# Editing an antibody against holo-ACP synthase

The target is holo-ACP synthase from an unclassified Spiroplasma.

Target sequence: MNITNSKKMAVGVDIVENKRVKLRDRFIKRILSNNELNIFLMLLTKKRKIEFLAGRWACKEAIYKVVSKNFEFANIDIGYDENGTPIVQTKGLEAISVSISHEKKYTIAIAIL

Starting antibody Fv, with heavy and light chains each numbered sequentially: VH: QVQLVQSGAEVKKPGSSVKVSCKASGGKVRLLLISWVRQAPGQGLEWMGWIVRMFGAENYAQKFQGRVIITADESSNTAYMELNSLKSEDTAVYYCAKTPSFYQTSDSSDYRFVFDIWGQGTMVTVSS VL: DIVLTQTPLSLPVSLGDQASISCRSSQSLSFGGFSNQLHWYLQKPGQSPKLLIYKVSDRFSGVPDRFSGSGSGTDFTLKISRVEAEDLGVYFCSQPTIQPTITFGAGTKLELK

Predicted structure:
């Protein structure tokens, strides 16, 4: 019993170069859930739109590395808790913890299960 | 449940400014999208702008750009709408309204900018 | 801006009548492959507007099933199967844009003959 309580955590990491992010409708629809699209539309500058989309892209790539099943990125919903911290809201994936960090040229995300 | 309570009626002279408050309870104003909508006597609804403090984002209807300032204060949990250079045509009831919260939602819905809770309205009268 | 045109502007009824209110958009509301975002509000005399129907056809909590919404693209309809006294007032349609600005129809006043 106690050996199974030392469960090894699954970790995924991904990095996205911000300039690779395209603000085209087809790409946006591939990456963002409907809730995330609502947030994206509130971001009024191109720079902030690119950063958000890069963050969600990197985050969903990181999630893909910690789960053993295929999914479409648009079906994963990353929202916020009451402190403004990103959380996975997709049913069945709520146990995944995520973090996203931005630099000038790059965006990195981590997912832990 | 979130409630929005607005400041009281005001009478103003042309050329002056008005600042209407909208105090939130049952939710944090930082996490809400708050819109301002006005209604002149016997007329329809006219959207003025919105704010989301959490994202540092705001947007204004073109008609009001340069005359309206929408803000939110986290310490008092209150949103404000300030309308400058008042004219008699600005006589109206001013409403604040919120969209459903996107924080801690259990449902990933595709509805956008629906106003589910409205304040009681604030009558602003502009007369000489 | 997207213009919403409501017809009729005044709709006199007797209690128990069926009522039908039209909202026409100057542009399709299904552009970009996103869901139609057309909402209906009721403003009773002396009150703030209240949400009635969102996303064309979804009734808000507590709204009776005698209210129904339909439509797509540019043409939308609100129907009341049997008008009651509490249904009297002004009905507004509303929509966001992709760059979220909101517009309202001019209103349809539902009133007794």

All structures and binding effects here, however plausible, are computed rather than measured.

## Variant 1

Can Q to R at heavy position 104, in CDR-H3, out-bind the starting design?

Prediction: Yes, it can, and this variant becomes the incumbent. The backbone hydrogen bond with target Y80 persists, and heavy Y103 now rests against Y80 too. Arginine's positive charge may suit the nearby acidic target residues D81 and E82.

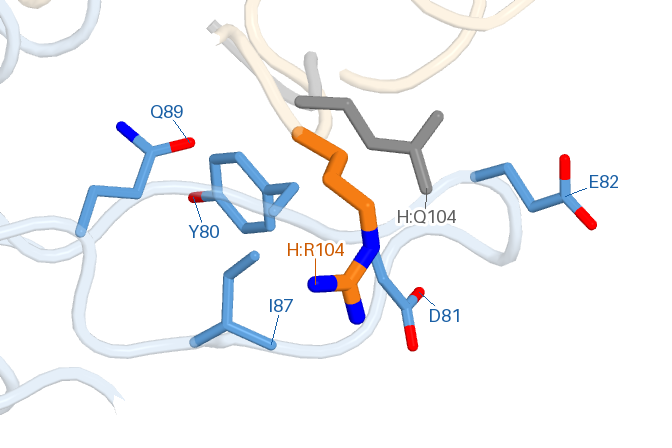
Heavy Q to R at position 104, with the old side chain gray, the new one orange, and target Y80, D81, E82, I87 and Q89 blue. The close-ups each come from a single predicted structure, whose polar contacts are dashed; the discussion ignores those that don't recur across predictions.

## Variant 2

Does M to F at heavy position 54, in CDR-H2, send binding up, down or nowhere?

Prediction: Binding is about flat, so the incumbent stays. Both side chains lie against target Y80 and G84, and the aromatic ring finds no new partner.

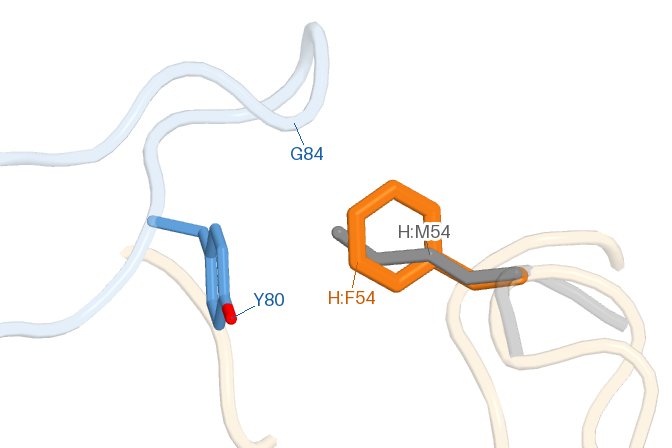
Heavy M to F at position 54, with target Y80 and G84.

## Variant 3

Do G to L at light position 33 (CDR-L1) and I to L at light position 98 (CDR-L3) favour or disfavour binding?

Prediction: They favour it, and both are carried forward. Glycine offered a backbone hydrogen bond to target K29, a role that passes to light G32. Light L33 spreads over target D25, K29, L37 and L41, displacing light F34's contacts with K29 and L37. Light position 98 goes from grazing target L41 to having no steady contact. Leucine's coverage of the helical surface is the likelier cause, though neither edit is isolated.

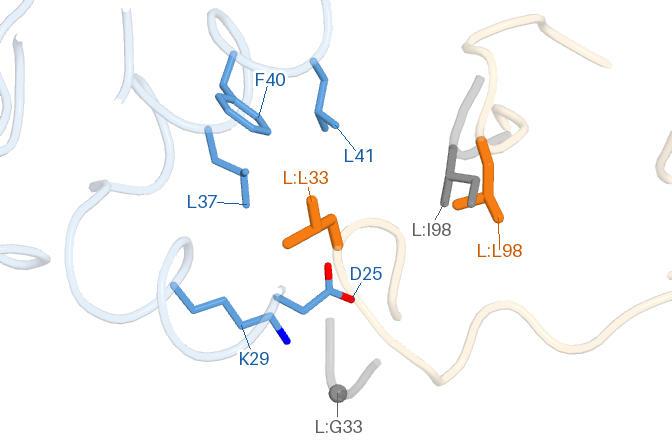
Light G to L at position 33 and I to L at position 98, with target D25, K29, L37, F40 and L41, and the old binder overlaid on the new pose.

## Variant 4

What affinity change is expected from F to V at heavy position 55 (CDR-H2) and F to M at heavy position 102 (CDR-H3)?

Prediction: A decrease, so both phenylalanines stay. Heavy V55 keeps target M42, L43 and the backbone hydrogen bond to R48, but no longer reaches I39 or Y80. Heavy M102 also loses target Y80. This hydrophobic patch seems to want large rings, though either edit could be responsible.

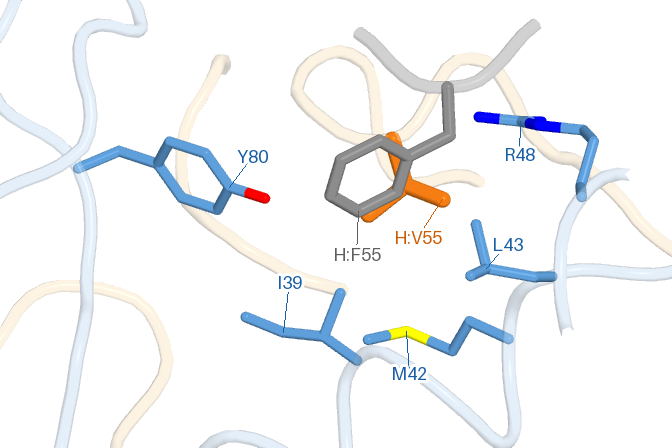
Heavy F to V at position 55, with target I39, M42, L43, R48 and Y80.

## Variant 5

Can D to Y at heavy position 110, in CDR-H3, out-bind the incumbent?

Prediction: No, it falls short. Aspartate sits against target N34, whereas tyrosine only brushes N38. Heavy R112 also loses its hydrogen bond to target N34 and its contact with L37, suggesting that the bulky ring unsettles the loop.

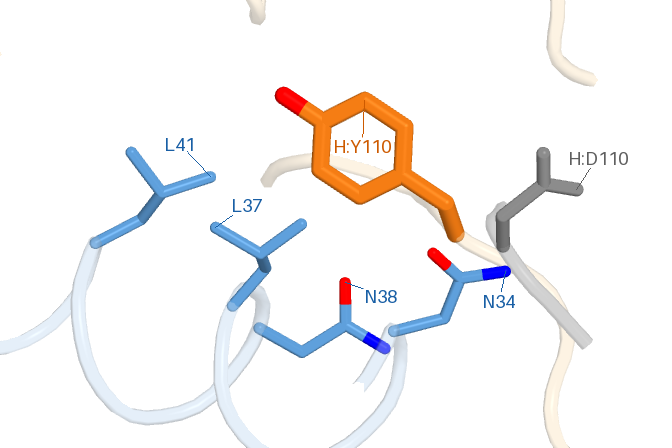
Heavy D to Y at position 110, with target N34, L37, N38 and L41.

## Variant 6

Up, down or flat: how does G to Q at heavy position 56, in CDR-H2, affect binding?

Prediction: About flat, and glycine stays. Either residue only skims target R48, so the longer polar side chain appears to add little.

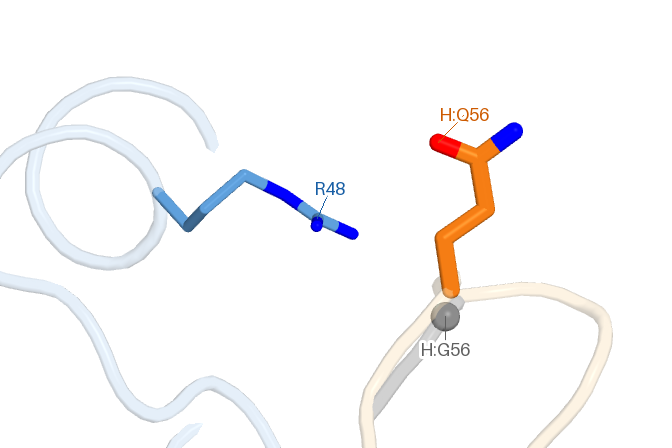
Heavy G to Q at position 56, with target R48.

## Variant 7

Do G to R at light position 32 and L to V at light position 33, both in CDR-L1, favour or disfavour binding?

Prediction: They disfavour it, and neither is kept. Light R32 retains the backbone hydrogen bond to target K29 and adds a salt bridge with D25. The shorter light V33 holds target D25 and L37 but loses K29 and L41. That lost coverage may outweigh an exposed charge pair.

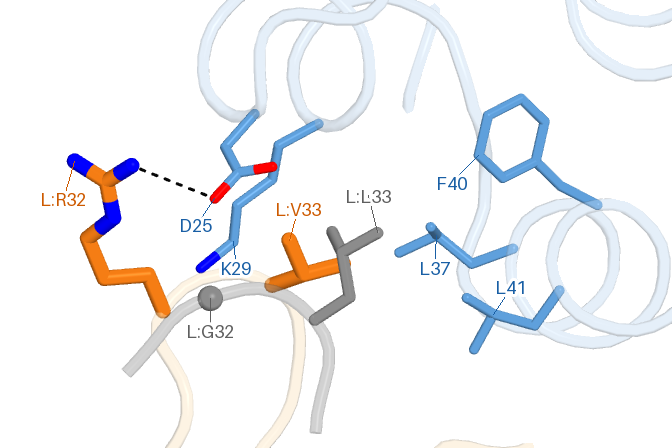
Light G to R at position 32 and L to V at position 33, with target D25, K29, L37, F40 and L41.

## Variant 8

What affinity change is expected from A to S at heavy position 57 (CDR-H2) and L to P at light position 98 (CDR-L3)?

Prediction: An increase, and both edits join the incumbent. Serine keeps alanine's contact with target L44 and adds a hydrogen bond to the backbone of target M42. Light position 98 has no steady contact before or after. The small hydroxyl is the more visible explanation, but proline could help by shaping its loop.

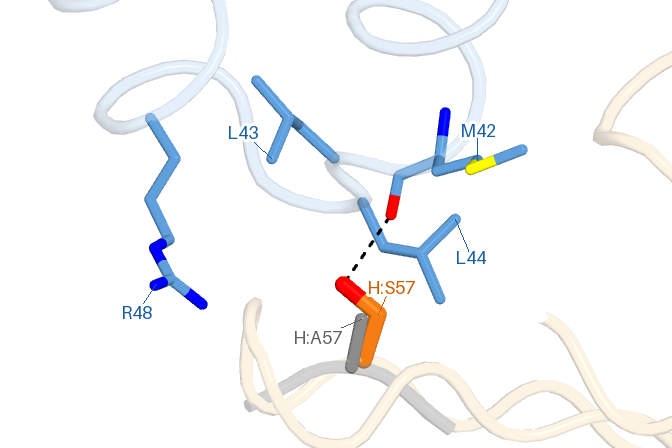
Heavy A to S at position 57, with target M42, L43, L44 and R48.

## Variant 9

Can G to Q at heavy position 56 and D to Y at heavy position 110 together out-bind the incumbent?

Prediction: No, they fall short. Heavy Q56 gains a backbone hydrogen bond to target R48, while heavy Y110 again trades target N34 for a glancing touch on N38. Variants 5 and 6 point to tyrosine as the probable cost.

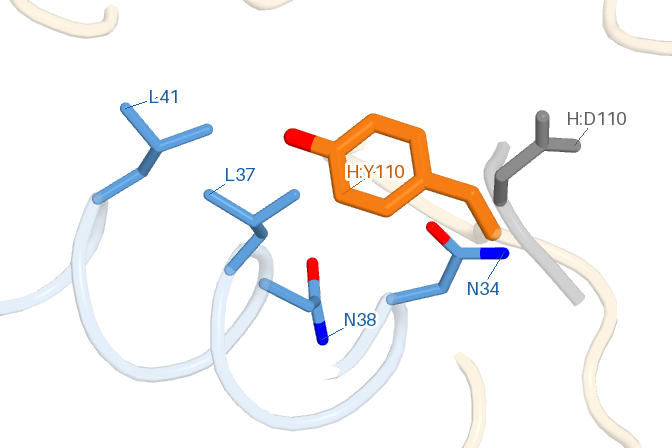
Heavy D to Y at position 110, with target N34, L37, N38 and L41.

## Variant 10

Is binding up, down or flat with N to M at heavy position 59 (CDR-H2) and P to V at light position 96 (CDR-L3)?

Prediction: Roughly flat, so neither is adopted. Methionine meets target L44 as asparagine does, and light position 96 still lacks a steady contact. Elsewhere, new hydrogen bonds to target N35 and N83 may offset losses such as heavy R104's salt bridge with target E82.

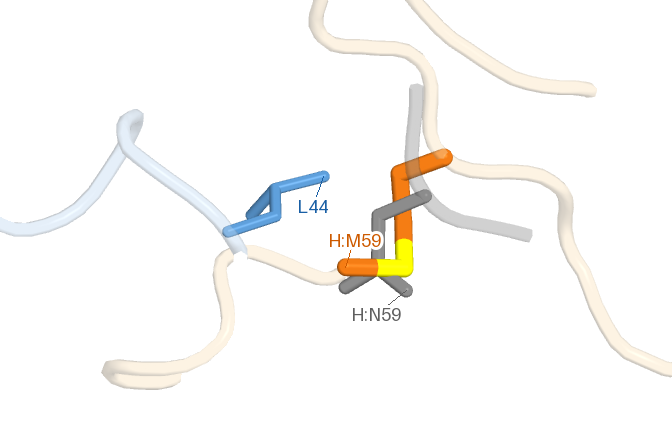
Heavy N to M at position 59, with target L44.

## Variant 11

Do G to Q at heavy position 56 and L to G at light position 33 favour or disfavour binding?

Prediction: They disfavour it, and the incumbent stands. Heavy Q56 hydrogen-bonds to target R48 through both backbone and side chain. Light G33, however, gives up target D25, L37 and L41 and scarcely reaches K29. Since glutamine alone was neutral, the missing leucine probably explains the drop.

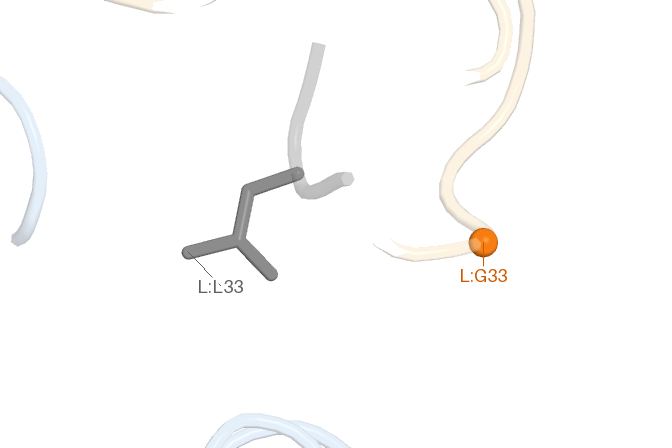
Light L to G at position 33, with the old binder overlaid on the new pose and no target residue near enough to draw.

## Variant 12

What affinity change is expected from M to F at heavy position 54, now on the current incumbent?

Prediction: None to speak of, and methionine stays. Target Y80 and G84 remain the partners, so this spot seems to accept either hydrophobic shape.

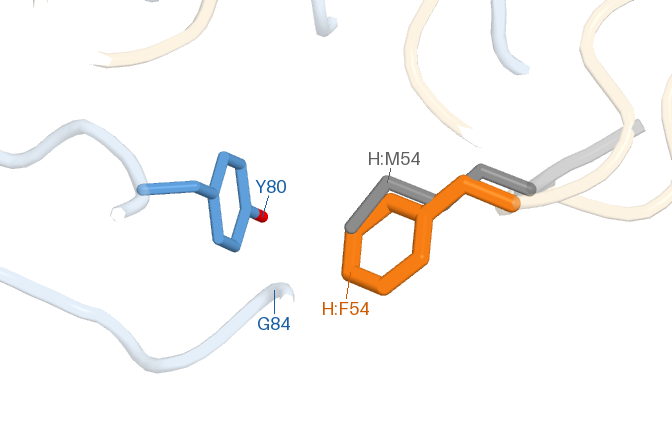
Heavy M to F at position 54, with target Y80 and G84.

## Variant 13

Can G to L at light position 32 out-bind the incumbent?

Prediction: No, it roughly ties and is not kept. Glycine hardly meets target D25 and K29, while leucine leans on both and on R26. These charged partners may reward a hydrophobic group poorly, and light L33 loses target L41.

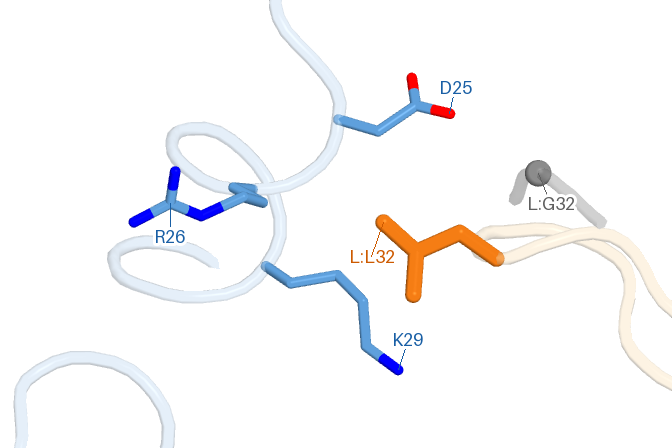
Light G to L at position 32, with target D25, R26 and K29.

## Variant 14

Up, down or flat: how do E to Q at heavy position 58 (CDR-H2) and D to Q at heavy position 107 (CDR-H3) affect binding?

Prediction: About flat, leaving the incumbent in place. Heavy position 58 still only grazes target L44, and heavy position 107 turns a faint contact with target N35 into a backbone hydrogen bond. Both negative charges look peripheral.

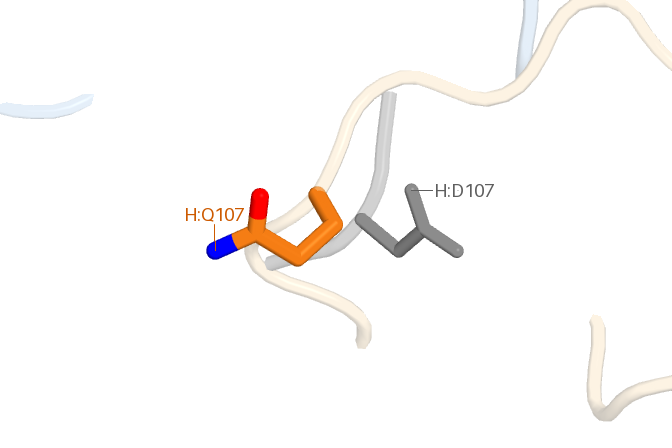
Heavy D to Q at position 107, with no target residue near enough to draw.

## Variant 15

Do S to A at heavy position 57 and R to Y at heavy position 112 (CDR-H3) favour or disfavour binding?

Prediction: They strongly disfavour it, and both are dropped. Alanine loses the hydrogen bond to target M42 and the contact with L44. Arginine lies along target L37 and N38 and hydrogen-bonds to N38, whereas tyrosine meets only L41. Two polar anchors vanish together, so their shares are unknown.

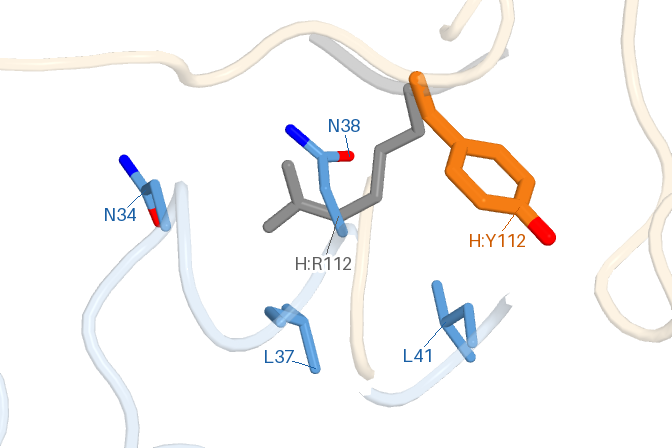
Heavy R to Y at position 112, with target N34, L37, N38 and L41.

## Variant 16

What affinity change is expected from L to G at heavy position 31 (CDR-H1) and D to Y at heavy position 110?

Prediction: A large decrease, so neither is retained. Heavy G31 loses leucine's contact with target E82, and heavy Y110 leaves target N34 without finding a steady partner. Heavy R104's salt bridge with target E82 also disappears. The drop exceeds those in variants 5 and 9, suggesting that heavy L31 helps support this region.

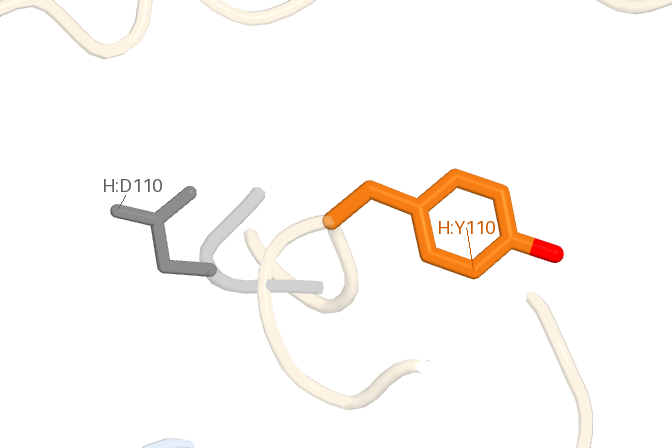
Heavy D to Y at position 110, with the old binder overlaid on the new pose and no target residue near enough to draw.

## Variant 17

Can S to A at heavy position 57 and L to G at light position 33 together out-bind the incumbent?

Prediction: No, they fall far short. Heavy A57 loses target L44 and the hydrogen bond to M42, while light G33 keeps only a faint touch on target K29. The loss is larger than in variant 11, which supports a role for serine without isolating it.

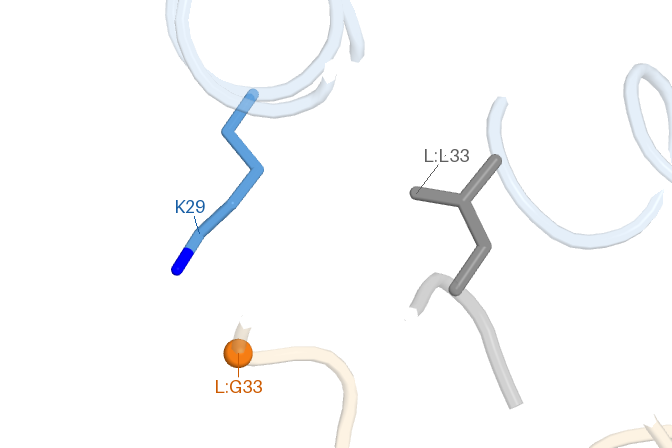
Light L to G at position 33, with target K29 and the old binder overlaid on the new pose.

## What the predictions favor

Variant 8 is the best overall, predicted to bind far better than the start, with a confidently modelled interface. It carries heavy S57 and R104 and light L33 and P98.

Final sequence: VH: QVQLVQSGAEVKKPGSSVKVSCKASGGKVRLLLISWVRQAPGQGLEWMGWIVRMFGSENYAQKFQGRVIITADESSNTAYMELNSLKSEDTAVYYCAKTPSFYRTSDSSDYRFVFDIWGQGTMVTVSS VL: DIVLTQTPLSLPVSLGDQASISCRSSQSLSFGLFSNQLHWYLQKPGQSPKLLIYKVSDRFSGVPDRFSGSGSGTDFTLKISRVEAEDLGVYFCSQPTPQPTITFGAGTKLELK

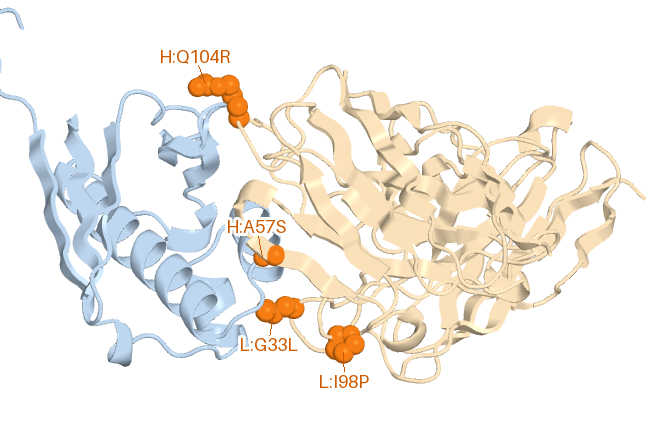
The final complex, with the target pale blue, the binder pale orange and side chains that differ from the start as orange spheres.

The predictions favor hydrophobic cover over target I39, M42, L43 and Y80, with aromatic rings at heavy positions 55 and 102 and methionine or phenylalanine at heavy 54. On the helical face around target L37 and L41, they favor leucine at light 33.

Around this core, they favor well-placed polar groups: serine at heavy 57 for the target M42 backbone, aspartate at heavy 110 beside target N34, and arginine at heavy 112 for target N38. Target E82 is best served by arginine at heavy 104, with heavy L31 alongside. Only the edits at heavy 104 and 110 shifted predicted binding when made alone, so the other preferences are less certain.

The predictions argue against tyrosine at heavy 110, shrinking light L33 or heavy L31, and replacing the central rings or polar anchors. Extra contacts at the rim, from heavy 56 and 107 or light 32, bring no evident predicted gain.